Client: My target is a DUF4262 domain-containing protein from Brevundimonas sp., possibly just one domain of it.

Target sequence: MQQAETAYEQKILDGVVEHGWWCTSVHDPRGDAPAFAYSIGFTHTLGQPEFIIFGLPGQLMHGVLWNVFRALKAGKRPEDGQRWSGLLDDYDCEIRRVHPSNVTPEYLNSAIWFHGAPEGQAQPLAVYQIVWPSLDNQFPWDDACPQSVRDAQPPLYLAAAH

Starting antibody Fv: VH: QVQLVQSGAELKKPGASVKLSCKASGYNFLDDEISWVKQATGQGLEWIGEIDIYFRQRYYNEKFKGRATLTADKSTSTAYMELRSLRSEDSAVYFCARTEQERYGMIWGTGTTVTVSS VL: DIQMTQSPSSLSASVGDRVTITCKASDHLFDSLAWYQQKPGQAPRLLISGAGNLDTGVPSRFSGSGTGKDYTLTISSLQPEDFATYYCQQNDDFVITFGGGTKVEIK

This is the structural model for those sequences.
């Protein structure tokens, strides 16, 4: 594992040792961008990708990531476009592979740090986005999906718009 | 500034039910998680459960599972906690609280006193 | 469920004293620890969230520290309005638990 240079980095390392992972939550204090949370240490502990989720209350996002951890530990393997039950009661989520152009410090700073120096790595950090539906089970790519549900979930599975 | 205004005091007989309300104001209620907490006179804080308002994900303390029901009305920005089969041990102040999105601290409502006596 | 052991259950102190209250978790926390102050007949008031983040409007004499299983609330110089009961609270994996409380009384 990496060596910590800050107190927060040390908390991440300790959490991965004790729980198998750590959860980083990010919010915009101005409220202009959706809040999000992502896992750190699924790669180390489970040999599995990290996961990111947007736009729900922080406690719920943390609990969904716990549900992902348990599913991966039980042997579930993510593939792009899979529908997963058990993350939210009564709703399936779709997991989508995060496009490499969005694996950046803007979204995944501490996970990138934990994974190690990308400059010397042959394999980039693999990440999946957890996409949740509207109350009528409409996903952001469905015509009937409310705009508020789309706006809450930046589509990191698409190439960054530059 | 978030405010949670709770319904007024309740006097109930054993075996009855009570439904308490908690009205949120001044923000987007759909982004919230609302907890309910019991405090009997001179006692500590005991968590009952929590509801996520949008997806209505409900989580209960096992002690209250089967007797407590958490619901919400999005149109009125109001959360509810119903407690059934009341006993004298249920006499307490019941708080609702909003859980902060970032660091999970609670911002507490005004509390509702429930008295259960024969 | 993670249990929170809070100590002491009560203490007596004078205005100006430094007061330290501890909470020990039965398992390592994700830094989701909060501290509350409660006066008789009132709702609890949030003091600290995320183990060490002072809530808006809370006096700077309050501070929180700790990581892992061991957490501390400190009042650097006790004031007359600080005589109250204090609670810690953890939140992990959809479960919330409180410490048993610490009553701070005038000596």
């Amino acid at each position: 594992m990496q060596q910590a240079e800050t107190a927060y980095e040390q908390k991440i390392l300790d959490g991965v040792v004790e729980h198998g992972w750590w959860c980083t939550s990010v919010h915009d204090p101005r409220g202009d961008a959706p809040a999000f949370a992502y896992s750190i240490g699924f790669t180390h502990t489970l040999g599995q990708p990290e996961f990111i989720i947007f736009g729900l209350p922080g406690q719920l996002m943390h609990g969904v990531l716990w549900n992902v951890f348990r599913a991966l530990k039980a042997g579930k393997r993510p593939e792009d476009g899979q529908r997963w039950s058990g993350l939210l009661d009564d709703y399936d989520c779709e997991i989508r592979r995060v496009h490499p152009s969005n694996v950046t410090p803007e979204y995944l700073n501490s996970a990138i740090w934990f994974h190690g120096a990308p400059e010397g790595q042959a394999q980039p950090l693999a990440v999946y986005q957890i996409v949740w539906p509207s109350l009528d089970n409409q996903f952001p790519w469905d015509d009937a999906c409310p705009q508020s549900v789309r706006d809450a979930q930046p589509p990191l599975y698409l190439a960054a718009a530059h | 500034q978030v405010q949670l205004v709770q319904s007024g005091a309740e006097l109930k007989k054993p075996g009855a039910s009570v439904k308490l309300s908690c009205k949120a104001s001044g923000y987007n209620f759909l982004d919230d998680e609302i907890s309910w907490v019991k405090q009997a006179t001179g006692q500590g804080l005991e968590w009952i459960g929590e509801i996520d308002i949008y997806f209505r994900q409900r989580y209960y303390n096992e002690k209250f599972k089967g007797r407590a029901t958490l619901t919400a009305d999005k149109s009125t920005s109001t959360a509810y906690m119903e407690l059934r089969s009341l006993r004298s041990e249920d006499s307490a102040v019941y708080f609702c609280a909003r859980t902060e999105q970032e660091r999970y601290g609670m911002i507490w409502g005004t509390g509702t006193t429930v008295t259960v006596s024969s | 469920d993670i249990q929170m052991t809070q100590s002491p259950s009560s203490l007596s102190a004078s205005v100006g004293d430094r007061v330290t209250i501890t909470c020990k978790a039965s398992d390592h926390l994700f830094d989701s620890l909060a501290w509350y102050q409660q006066k008789p007949g009132q709702a609890p008031r949030l003091l600290i969230s995320g183990a060490g983040n002072l809530d808006t409007g809370v006096p700077s004499r309050f501070s929180g520290s700790g990581t892992g299983k061991d957490y501390t609330l400190t009042i650097s110089s006790l004031q007359p309005e600080d005589f109250a009961t204090y609670y810690c609270q953890q939140n992990d994996d959809f479960v919330i638990t409180f410490g048993g409380g610490t009553k701070v009384e005038i000596k």

How does it sit?

Consultant: All structures and binding effects here are computed, not measured. Numbering runs sequentially along each chain; residues labelled heavy or light are the antibody's, the rest the target's. Heavy F55 lies against L56, L88, Y91, W132 and L135, while heavy E50 and light N91 hydrogen-bond to Q59. Light F30 nestles among H19, W21, W22, C23, H62 and W66. Nearby, light D92 hydrogen-bonds to W66, and light D31 and light D93 form salt bridges with K11 and R70.

Client: Should I expect heavy D32R with heavy E102D to leave binding intact, or change it?

Consultant: Change it, for the better, by prediction. Heavy R32 only grazes P57, and the shorter heavy D102 keeps its hydrogen bond to H27. Heavy Q101 gains contact with H27, A35 and the L56 backbone, perhaps outweighing small light-chain losses. Neither swap can be credited alone; both enter the working design.

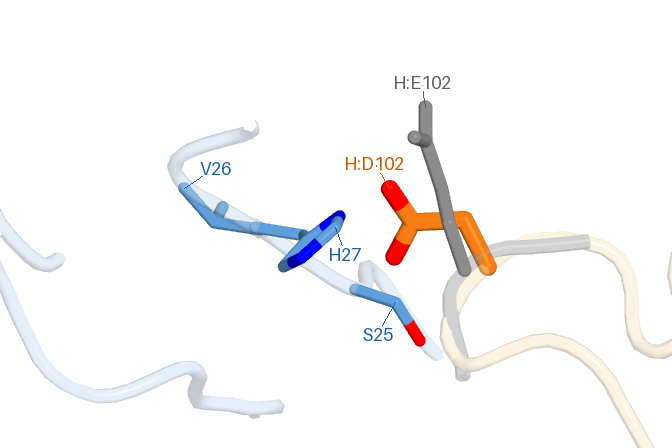
Heavy E102D beside target S25, V26 and H27, with the old side chain gray, the new orange and the target blue. The close-ups each come from a single predicted structure, whose polar contacts are dashed; the description keeps to bonds found in a majority of the models.

Client: How does light F30S with light D92Y change affinity?

Consultant: It probably lowers it sharply, and no reliable pose emerges. The step removes a well-surrounded ring and adds a bulky one beside H62 and W66; either could be responsible.

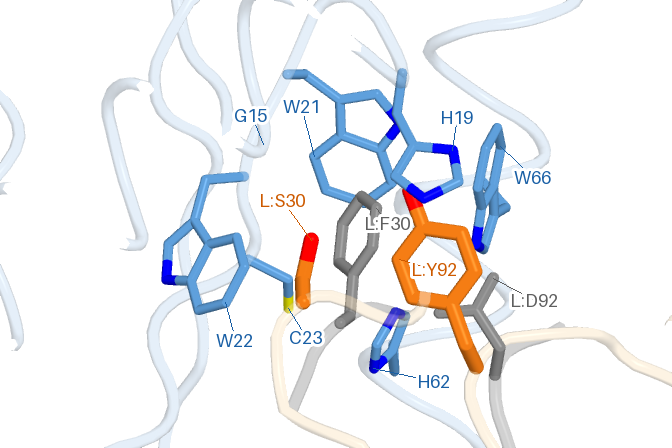
Light F30S and D92Y laid onto the earlier pose, near target H19, W21, W22, H62 and W66.

Client: Comment on whether light S32Y favours or disfavours binding.

Consultant: It favours predicted binding. Serine had no lasting contact, whereas tyrosine rests against H62 and hydrogen-bonds to S25, apparently bridging a gap. It joins the working design.

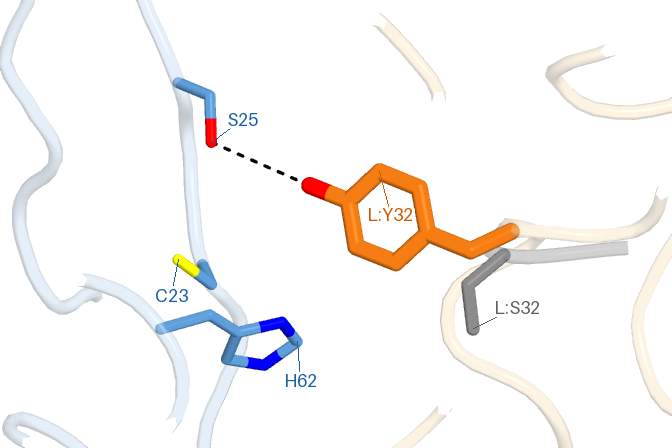
Light S32Y with target C23, S25 and H62.

Client: Would heavy D31R with light D92Y change binding?

Consultant: Yes, much for the worse in the prediction. Heavy D31 only brushed P57, while light D92 hydrogen-bonded to W66. The variant has no dependable pose in which to trace new contacts.

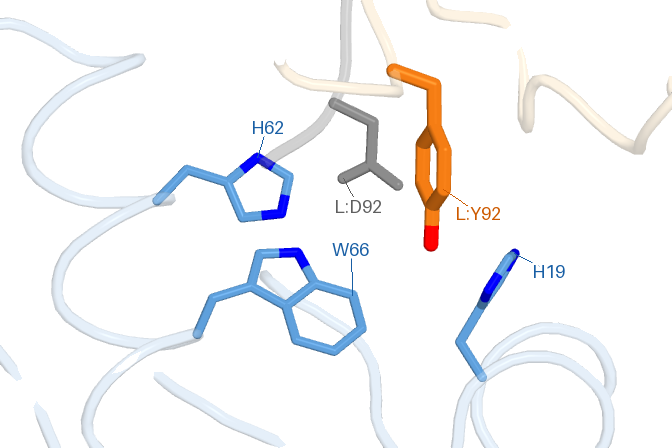
Light D92Y near target H19, H62 and W66.

Client: What do heavy E33L and light D92Y do to affinity?

Consultant: They probably lower it greatly, again with an uncertain pose. Leucine cannot make heavy E33's hydrogen bond to the L60 backbone, but light D92Y is the recurring suspect.

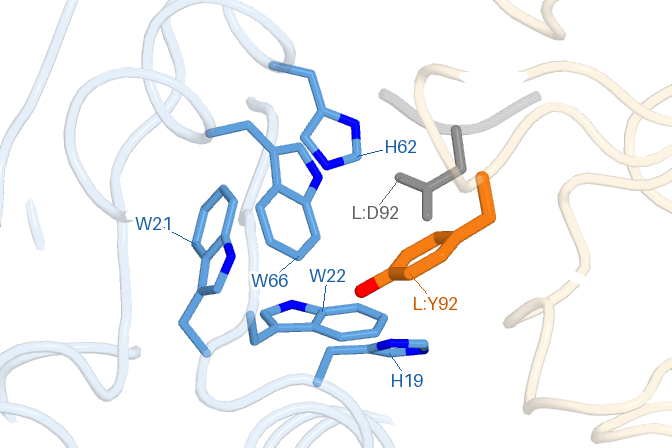
Light D92Y amid target H19, W21, W22, H62 and W66.

Client: Does light D92Y alone favour binding or disfavour it?

Consultant: It strongly disfavours predicted binding, leaving no trustworthy pose. This swap therefore suffices for a large loss. I infer that a small hydrogen-bond acceptor suits the spot beside W66 better than a large ring.

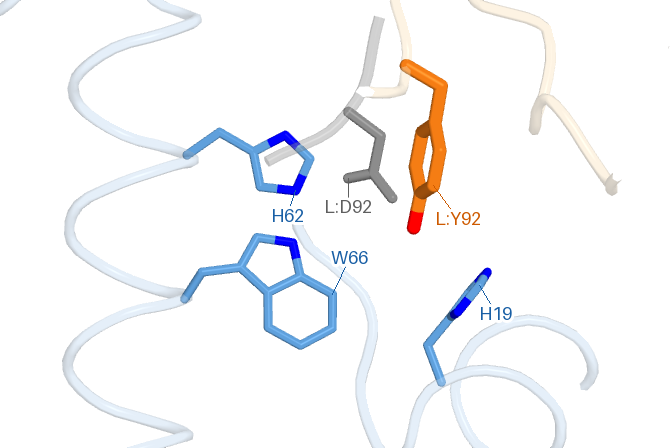
Light D92Y alongside target H19, H62 and W66.

Client: Should I expect heavy E33L with heavy T99E to alter binding?

Consultant: Expect a change for the better. Heavy L33 gives up the L60 hydrogen bond but stays against P57, a plausible nonpolar match. Heavy E99, like the threonine, only skims Q59. Meanwhile heavy Y104 gains a hydrogen bond to S25, and heavy Q101 touches A35 again. The credit belongs to the pair, and both are carried forward.

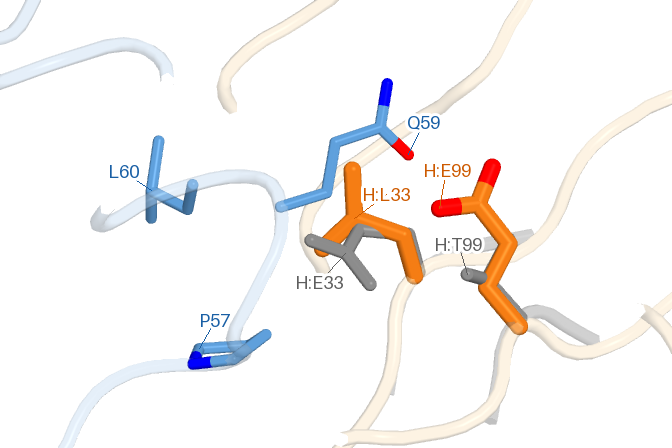
Heavy E33L and T99E with target P57, Q59 and L60.

Client: On that working design, how do light F30S and light D92Y affect affinity?

Consultant: They probably lower it steeply. Light S30 keeps only W22 from the phenylalanine's pocket. Light Y92 leans on H19 and W66, but the W66 hydrogen bond goes, as do those from heavy E50 and heavy Y104.

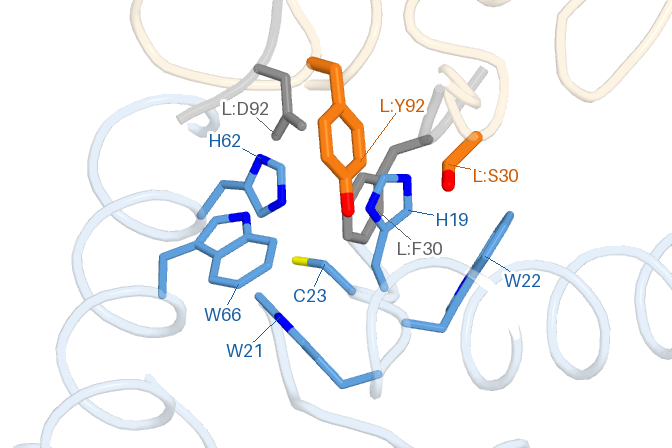
Light F30S and D92Y among target H19, W21, W22, C23, H62 and W66.

Client: Comment on light F30S by itself.

Consultant: It strongly disfavours binding in the model. Serine leaves the pocket and merely grazes Y8. The antibody shifts, and heavy Q101 loses H27, A35 and L56. The ring seems to anchor the whole pose.

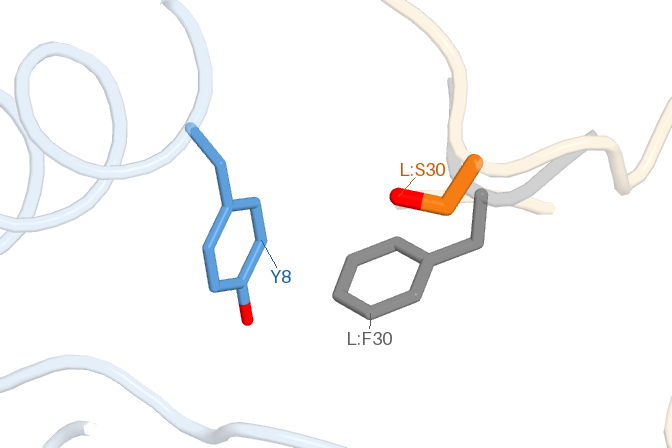
Light F30S near target Y8, with the old binder laid onto the new pose.

Client: Would heavy R103G with light D92Y leave binding intact?

Consultant: No, it is predicted to become far worse. Heavy R103 had no stable contact, and glycine scarcely reaches Q59. Light Y92 trades the W66 hydrogen bond for contact with H19 and H62, and heavy E50 loses its bond to Q59. Even when accommodated, the tyrosine appears to disturb the fit.

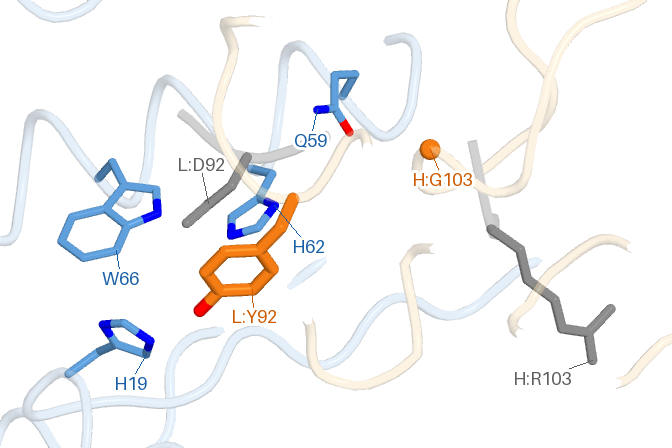
Light D92Y and heavy R103G with target H19, Q59, H62 and W66.

Client: How does heavy D31R with light D92Y change affinity now?

Consultant: It probably lowers it drastically, with no convincing pose. Heavy D31 is still marginal at P57, so replacing light D92 at W66 is the likelier cause.

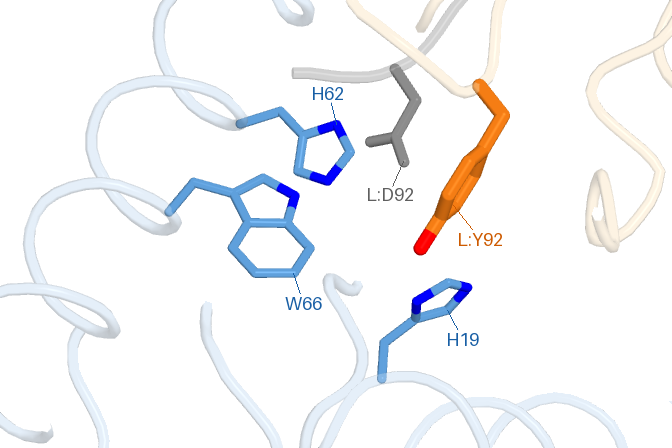
Light D92Y close to target H19, H62 and W66.

Client: Is light D92Y alone favourable or unfavourable on this working design?

Consultant: Very unfavourable for predicted binding, and the pose is again unresolved. The updated heavy chain apparently cannot compensate for losing the aspartate that bonds to W66.

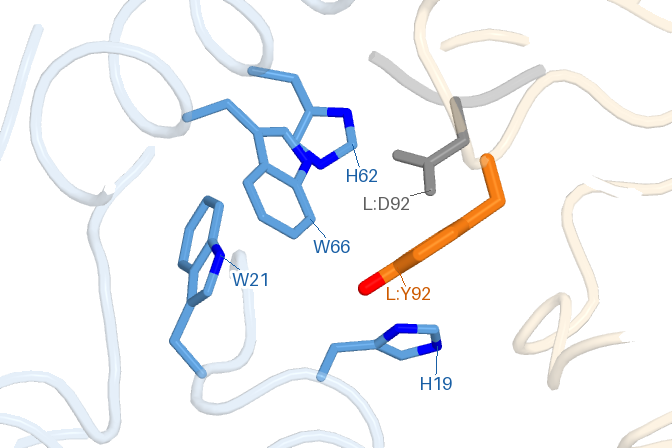
Light D92Y facing target H19, W21, H62 and W66.

Client: Should I expect heavy R58K to change binding?

Consultant: Expect it to stay about the same. Neither residue holds a contact with the target, and the positive charge is conserved. The working design keeps arginine.

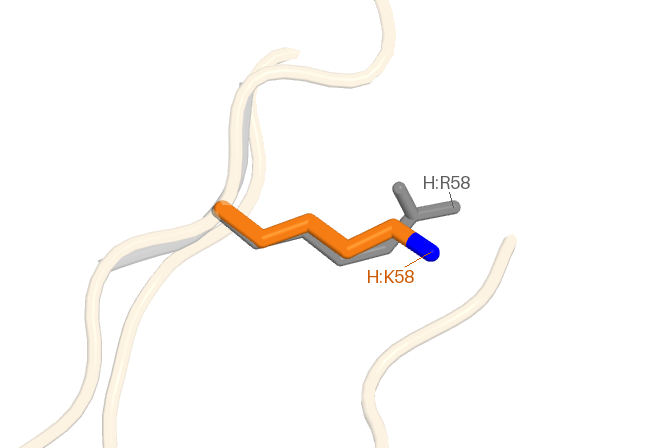
Heavy R58K, with no target residue close enough to draw.

Client: What happens to affinity with heavy R32L and light D92Y?

Consultant: It probably falls a long way, and the pose is undetermined. Heavy R32 only skimmed H27 and P57. Since light D92Y does as much alone, the leucine cannot be judged.

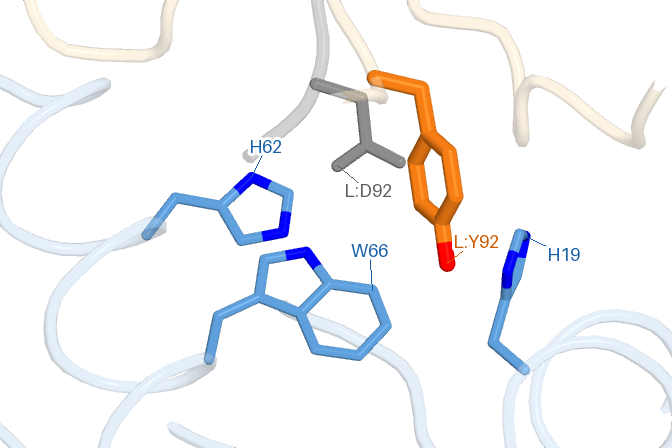
Light D92Y laid onto the earlier pose, by target H19, H62 and W66.

Client: Comment on whether heavy D52V with light F30S favours binding.

Consultant: It disfavours predicted binding. Heavy V52 keeps L60 and adds P57, but light S30 loses the pocket and the pose moves. The drop is milder than with light F30S alone, so valine may help on that nonpolar patch, though it is never tried separately.

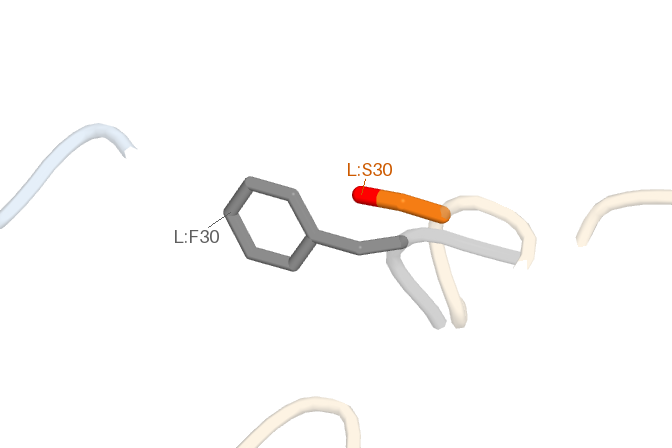
Light F30S, with the old binder laid onto the new pose and no target residue close enough to draw.

Client: Which design comes out best?

Consultant: The one carrying heavy D32R, E33L, T99E and E102D, plus light S32Y. Its modelled interface is confident, and its predicted binding is far better than the start's.

Its sequence: VH: QVQLVQSGAELKKPGASVKLSCKASGYNFLDRLISWVKQATGQGLEWIGEIDIYFRQRYYNEKFKGRATLTADKSTSTAYMELRSLRSEDSAVYFCAREEQDRYGMIWGTGTTVTVSS VL: DIQMTQSPSSLSASVGDRVTITCKASDHLFDYLAWYQQKPGQAPRLLISGAGNLDTGVPSRFSGSGTGKDYTLTISSLQPEDFATYYCQQNDDFVITFGGGTKVEIK

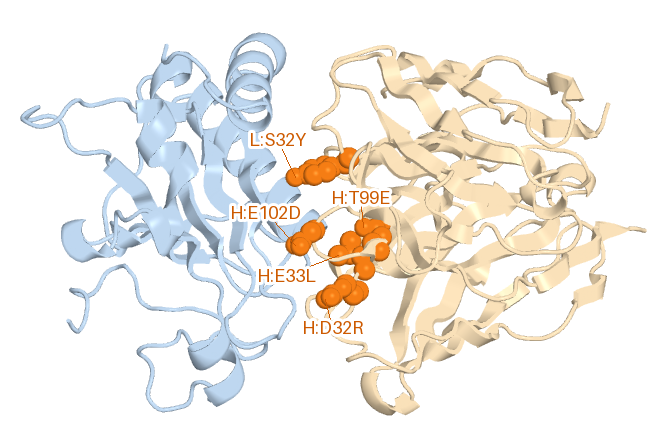
The whole final complex, target pale blue and binder pale orange, with changed side chains as orange spheres.

Client: What does this target want from a binder?

Consultant: The predictions favour an aromatic ring at light 30, filling the pocket from H19 to W66, a small acceptor such as aspartate at light 92, and tyrosine at light 32 against H62. As a pair, they favour leucine at heavy 33 by P57 and glutamate at heavy 99. The best design also places polar heavy Q101 and D102 at H27, and heavy Y104 at S25 and G58. It retains heavy F55's hydrophobic contacts, the hydrogen bonds to Q59 and both salt bridges, though no swap tests those directly. Avoid serine at light 30 and tyrosine at light 92, each predicted to be very costly alone.